Tuning a nanobody against a Hyphomicrobiales nitrate reductase

The most distinctive residue of this site is a phenylalanine in a loop just past the end of a strand, with a second loop and a helix close by. It belongs to a nitrate reductase from Hyphomicrobiales, possibly just one domain of it, and the binder is a 122-residue nanobody. The structures here are computed, and the effects on binding are likewise predicted rather than measured.

Target sequence: MSGFFNPFAPKARGAGDSSTRIKHWVRKYLPLPDDVVVSVNQISCREAGCPDIETVIGIFRPGEPVQKLRLFRPITDVTEGDVEEASRSALIRRPADPQ

Starting nanobody: EVQLQASGGGLVQAGGSLRLSCAASGSTLSNSLTAWYRQSPGKERELVAKSYKDRTSYADSVKGRFTISNDAAKNTVDLQMNSLKPEDTAVYYCNAIFPVSLGDDDDDDDVWGQGTQVTVSS

Numbering is sequential along each chain, with no antibody scheme. At the start, the nanobody's CDR3 runs along the target, making backbone hydrogen bonds to Val66, Lys68 and Arg70. Binder Leu33, Tyr52 and Ile97 gather around the target's Phe72, and binder Lys53 forms salt bridges with Asp82 and Glu85 on the target helix. Each design mutates the running best and replaces it only by ranking better.

L33D+Y52L+D106N ranks worse than the start. It has no reliable pose, so only the old contacts can guide us. Leu33 in CDR1 and Tyr52 in CDR2 both lie against the target's Phe72, while Asp106 in CDR3 hardly reaches the target. Putting a charge beside that ring while removing an aromatic partner is a plausible cost.

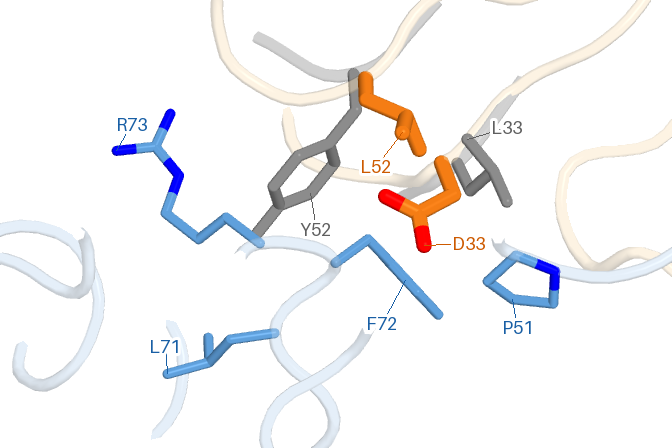
Y52L and L33D laid onto the earlier pose near target Pro51 and Phe72, with old side chains gray, new ones orange and target residues blue. Only one of the repeated predictions is pictured each time, with dashes for its possible hydrogen bonds; the description keeps to bonds found in a majority of the models.

D54Y+R55L, in CDR2, also ranks worse. Binder Asp54 only grazes the target's Arg73, and Arg55 has no lasting partner. The variant cannot be placed with confidence, and such sparse contacts do not explain the loss.

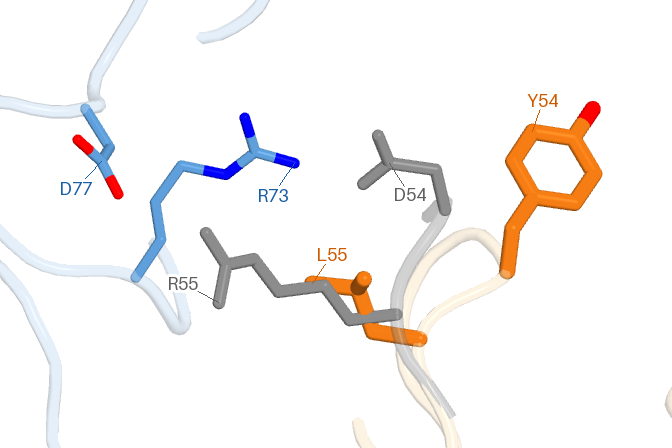
R55L and D54Y near target Arg73 and Asp77.

With I97Y+L102V in CDR3, the ranking is about unchanged. Tyr97 keeps the isoleucine's contacts with target Pro51 and Phe72, reaches Arg70, and hydrogen-bonds to the backbone of Gly49 and Cys50. Val102 stays on target Pro95 but trades Gln67 for Pro65. The extra contacts bring no net gain, and the start remains the running best.

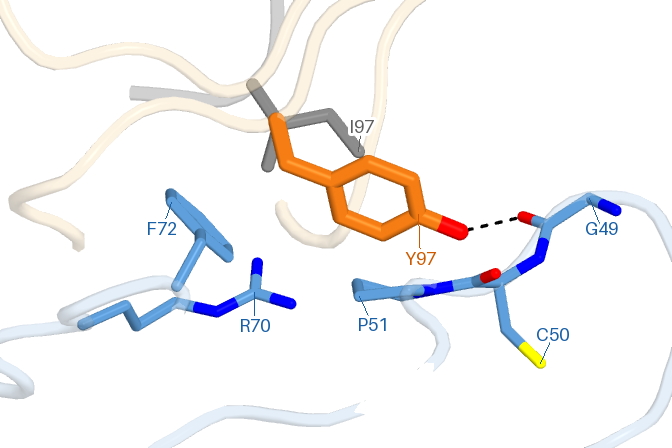
I97Y among target Gly49, Cys50, Pro51, Arg70 and Phe72.

P99D+L102W is predicted to bind more tightly and becomes the running best. Asp99 retains the proline's backbone bond to target Arg70 and adds a hydrogen bond to Ser89. Trp102 covers target Gln67 and Pro95, as the leucine does, and extends to Arg94. A broad ring plausibly suits these side chains, though either mutation could be responsible. Elsewhere, binder Tyr37 gains a bond to the target's Gly49 backbone, and binder Lys50 loses its salt bridge to target Asp52.

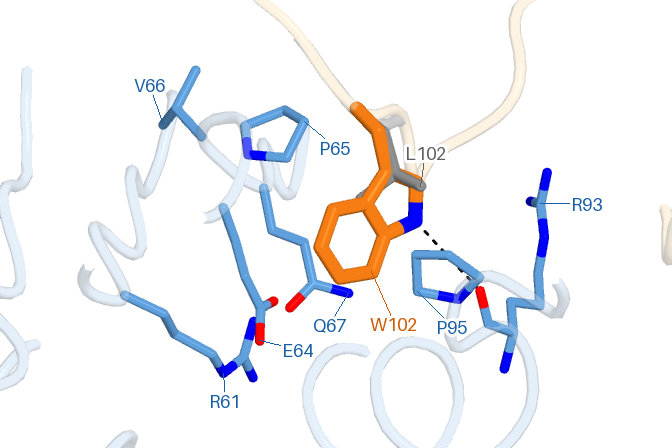
L102W with target Pro65, Val66, Gln67 and Pro95.

V100A+S101G ranks better again and is carried forward. Ala100 gives up the valine's contact with target Leu69, nestles against Ser89 and Ala90, and takes a backbone hydrogen bond from Arg93. Gly101 preserves the serine's backbone bond to target Lys68. Small residues may let CDR3 settle between the target's strand and helix. The binder's Lys50 salt bridge returns, while its Tyr37 contacts disappear.

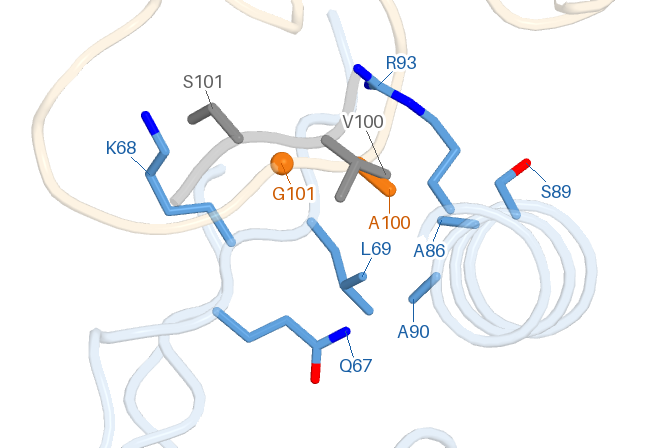
V100A and S101G beside target Lys68, Leu69, Ser89, Ala90 and Arg93.

L33I+D99P is predicted to bind far more weakly, and no dependable pose emerges. In the running best, Leu33 touches target Pro51 and Phe72, and Asp99 hydrogen-bonds to target Ser89. Proline cannot make that side-chain bond, but the start has proline here and docks, so the contacts do not account for so large a drop.

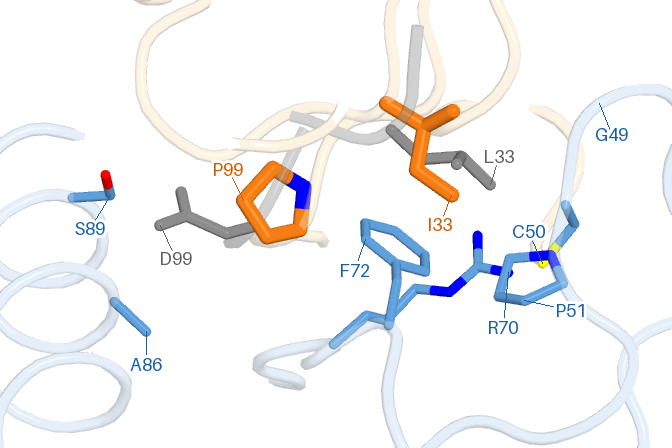
D99P and L33I with target Pro51, Arg70, Phe72, Ala86 and Ser89.

G101Y+D109N ranks far worse too. The model cannot settle on a complex, but the old contacts suggest two explanations. Tyrosine may crowd the spot where Gly101 pairs with the target's Lys68 backbone, and neutral asparagine cannot reproduce the salt bridge from Asp109 to target Arg70.

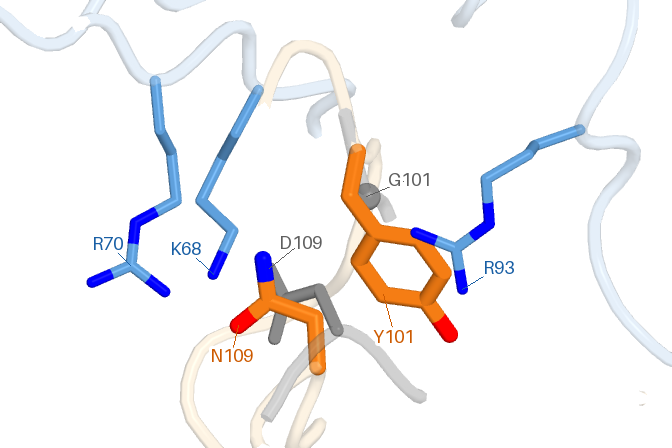
G101Y and D109N laid onto the earlier pose near target Lys68, Arg70 and Arg93.

N31G+F98L+D99P ranks better and takes over as the running best. Leu98 rests against target Arg93, which the phenylalanine only brushes. Pro99 loses the bond to target Ser89 but keeps the Arg70 backbone bond and the contact with Ala86. In CDR1, Gly31 largely lets go of target Glu85, and neighboring Ser30 now hydrogen-bonds to it. Notice that D99P has appeared in both a large loss and a gain, so its companions matter.

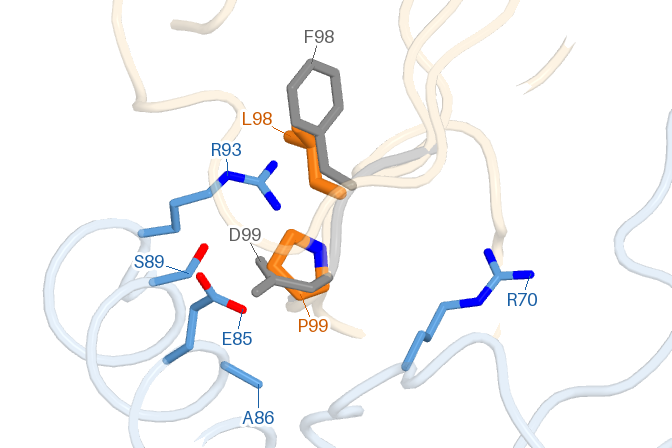
D99P and F98L near target Arg70, Ala86, Ser89 and Arg93.

Predicted binding is weaker for A100V+G101T+G103S. Ser103 adds a hydrogen bond to the target's Val66 backbone, and Thr101 still pairs with Lys68. However, Val100 reaches target Gln67 and lacks the alanine's backbone bond to Arg93, while binder Leu98 and Pro99 lose touch with target Arg93 and Ala86. Adjacent branched side chains may be nudging the loop off the helix.

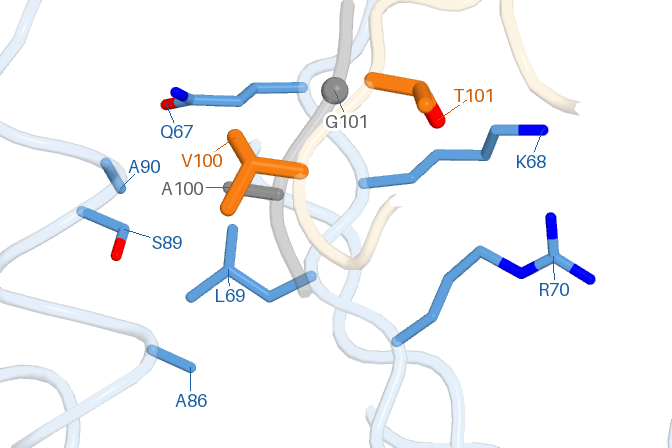
A100V and G101T among target Gln67, Lys68, Ser89 and Ala90.

S30E+P99E+D105E ranks far worse. Glu30 replaces the serine's hydrogen bond to target Glu85 with a nearby negative charge. Glu99 keeps the backbone pairing and bonds to target Ser89, but it also approaches Glu85. Position 105 has no steady partner either way. Repulsion is the likely problem, and the shorter Asp99 seen earlier shows no such close approach.

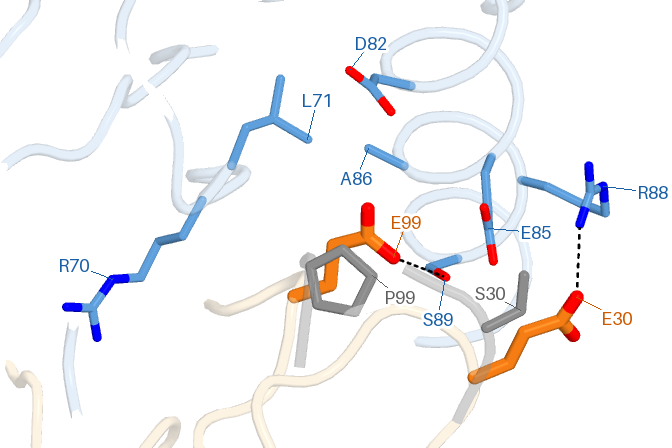
P99E and S30E around target Arg70, Glu85, Ala86 and Ser89.

The design with S27Y+D104S is expected to bind more weakly. Where Ser27 in CDR1 scarcely meets the helix, Tyr27 lies against target Ser89 and Arg93 and hydrogen-bonds to Ser89. Ser104 loses the aspartate's faint contact with target Val66. Meanwhile, binder Asp108 loses its salt bridge to Arg93, which may outweigh what the tyrosine adds.

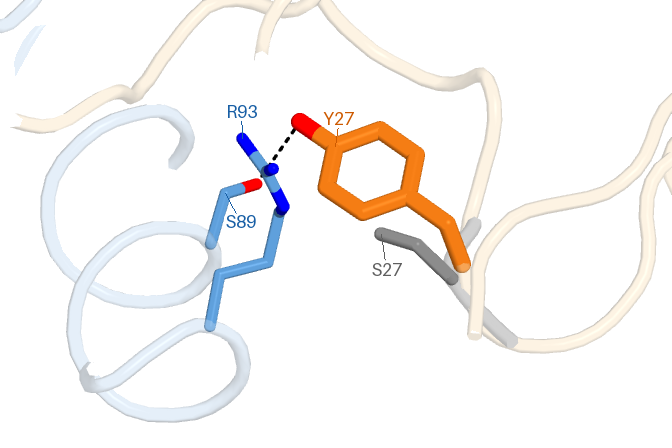
S27Y beside target Ser89 and Arg93.

For L33A+Y52F+D108N, the ranking is far worse. Ala33 still touches target Phe72 but no longer Pro51. Phe52 stays against Phe72 and picks up Pro51, yet without the hydroxyl it loses the hydrogen bond to the Phe72 backbone. Asn108 keeps a backbone bond to target Arg93 but not the salt bridge. The new nonpolar contacts apparently cannot make up for these losses.

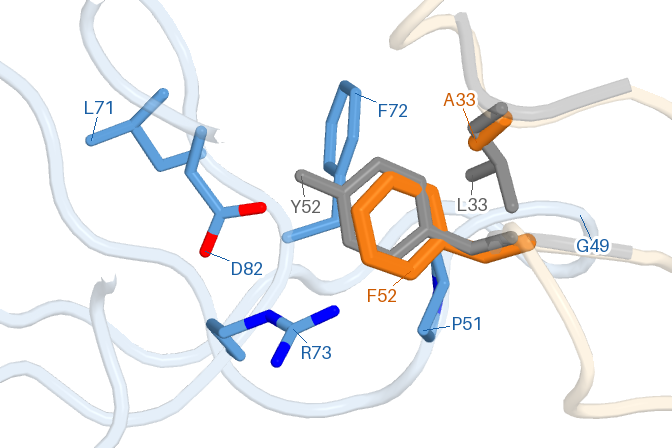
Y52F and L33A around target Pro51, Phe72 and Arg73.

A100P+D109L is predicted to bind much more weakly and yields no trustworthy pose. Ala100 sits against the target helix, where proline's ring could distort the loop. Asp109 by now bridges both Lys68 and Arg70 of the target, and leucine offers those charges nothing. Either change could be enough.

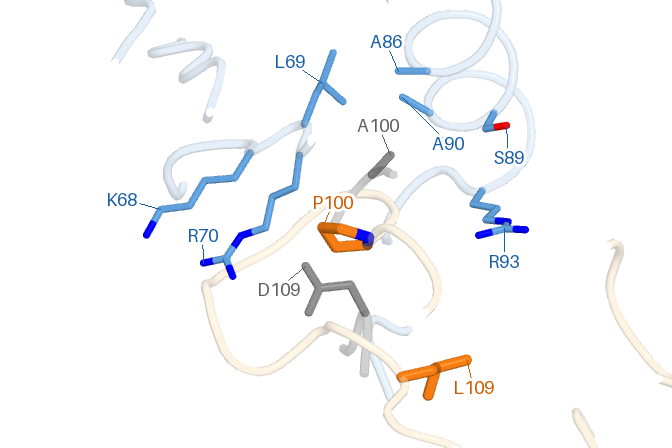
A100P and D109L near target Lys68, Arg70, Ser89, Ala90 and Arg93.

L33Q+G103L+D108L ranks worse. Gln33 keeps the contacts with target Pro51 and Phe72, although it brings a polar amide to a nonpolar patch. Leu103 maintains the backbone pairing with target Val66 and adds side-chain contact. Leu108 gives up the salt bridge to target Arg93, a loss shared with other designs that fall behind and so a reasonable suspect.

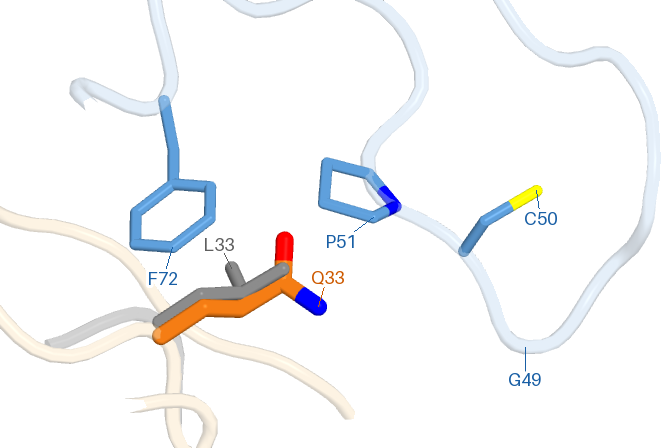
L33Q next to target Gly49, Cys50, Pro51 and Phe72.

K53D+G101Y ranks far worse, leaving no convincing complex to inspect. Lys53 in CDR2 pairs with target Asp82 and Glu85, so an aspartate there would be expected to turn attraction into repulsion. Tyr101 also features in an earlier large drop, and the two effects cannot be separated.

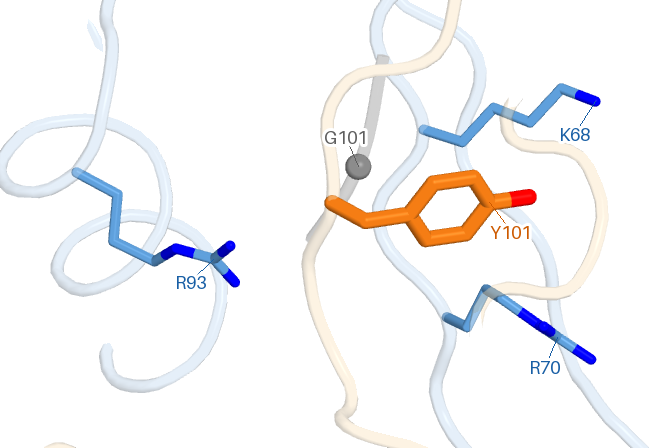
G101Y near target Lys68, Arg70 and Arg93.

Tighter binding is predicted for L33I+G103S+D110N, which becomes the running best. Ile33 holds target Phe72 while releasing Pro51. Ser103 keeps the glycine's backbone pairing with target Val66 and adds both a side-chain hydrogen bond and close contact there. Asp110 has no steady partner, whereas Asn110 hydrogen-bonds to target Glu47, plausibly because an amide can donate to an acid that a carboxylate would repel. Binder Ser27 and Thr28 also reach target Arg93 and Ile92. Both L33I and G103S appear in earlier losing designs, so those results cannot be read as verdicts on single mutations.

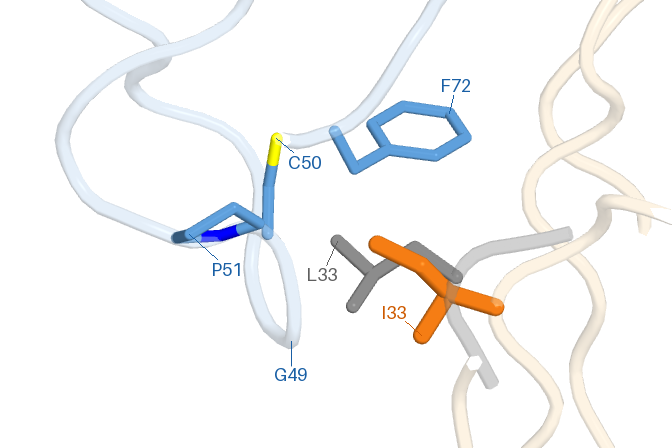
L33I with target Gly49, Cys50, Pro51 and Phe72.

Y52L+W102H ranks worse. Leu52 still touches target Phe72 but cannot hydrogen-bond to its backbone. Trp102 spreads across target Pro65, Val66, Gln67 and Pro95, while the smaller His102 reaches only Gln67. Binder Ser103 loses its side-chain hold on Val66 too, suggesting that the large ring helps seat this stretch of the loop.

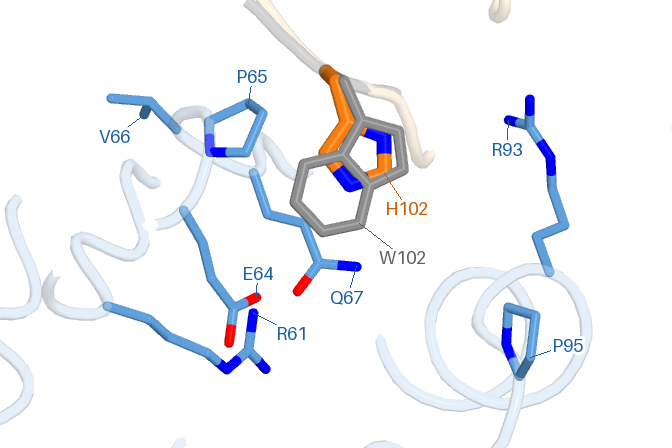
W102H among target Pro65, Val66, Gln67 and Pro95.

L98N+S103L is predicted to bind far more weakly, with no well-defined pose. Asparagine removes the nonpolar surface that Leu98 presents to target Arg93, and leucine lacks the hydroxyl that Ser103 offers the Val66 backbone. An earlier design docks with Leu103, so its bulk alone is an unlikely explanation.

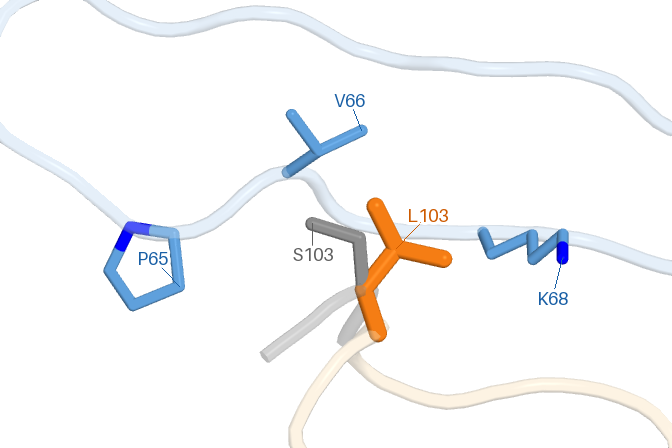
S103L beside target Pro65, Val66 and Lys68.

I97P+L98F ranks far worse, and its placement is uncertain. Ile97 lies against target Cys50 and Phe72, and proline would shrink that surface while constraining the base of CDR3. Phe98 gives up the leucine that meets target Arg93, but earlier docked designs carry it, which makes the proline the stronger suspect.

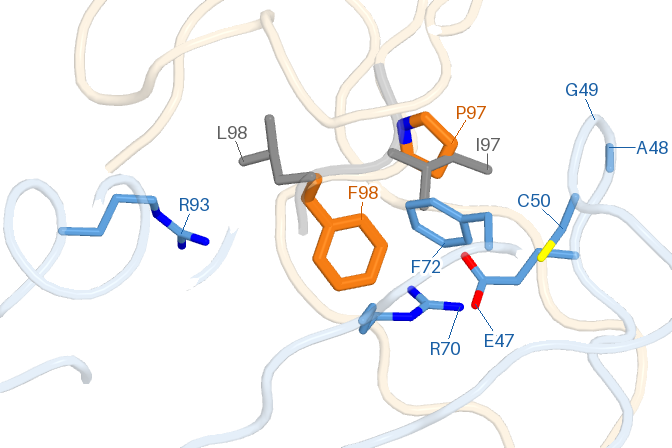
I97P and L98F laid onto the earlier pose near target Cys50, Arg70, Phe72 and Arg93.

The overall best is therefore the design that introduces L33I+G103S+D110N. Relative to the start it carries N31G+L33I+F98L+V100A+S101G+L102W+G103S+D110N, with position 99 back at proline. It ranks far better than the start and has a confidently predicted interface.

Final nanobody: EVQLQASGGGLVQAGGSLRLSCAASGSTLSGSITAWYRQSPGKERELVAKSYKDRTSYADSVKGRFTISNDAAKNTVDLQMNSLKPEDTAVYYCNAILPAGWSDDDDDDNVWGQGTQVTVSS

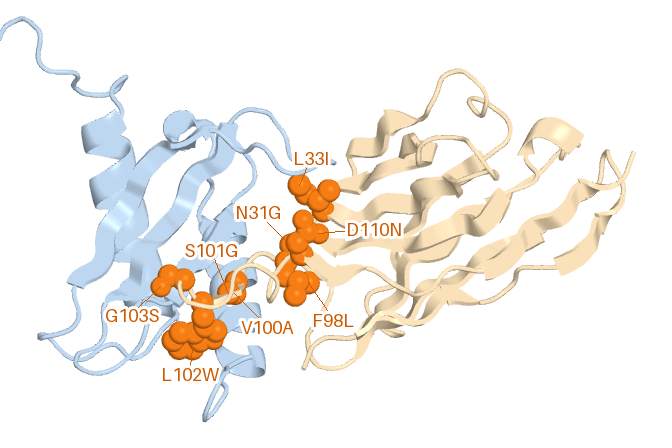
The whole final complex, with the target pale blue, the binder pale orange and side chains that differ from the start as orange spheres.

So what does this target want? Since mutations always come in groups, each preference is an inference. The predictions favor a CDR3 whose backbone pairs with target Val66, Lys68 and Arg70 through binder positions 103, 101 and 99. Along that stretch they favor leucine at 98 against target Arg93, proline at 99, small residues at 100 and 101, tryptophan at 102 across Pro65, Gln67 and Pro95, and serine at 103. Around the target's Phe72, they favor aliphatic side chains at binder 33 and 97, although tyrosine seems tolerated at 97, and a tyrosine at 52 whose hydroxyl can reach the backbone.

The favored polar contacts follow the target's charges: binder Lys53 for Asp82 and Glu85, Asp108 for Arg93, Asp109 for Lys68 and Arg70, and neutral donors at 30 and 110 for Glu85 and Glu47. The predictions argue against bringing acids close to target Glu85, neutralizing binder 108 or 109, adding bulk at 100 or 101, and placing proline at 97 or 100. Extra contacts look unpromising when they come at the cost of an existing salt bridge or hydrogen bond to Arg93.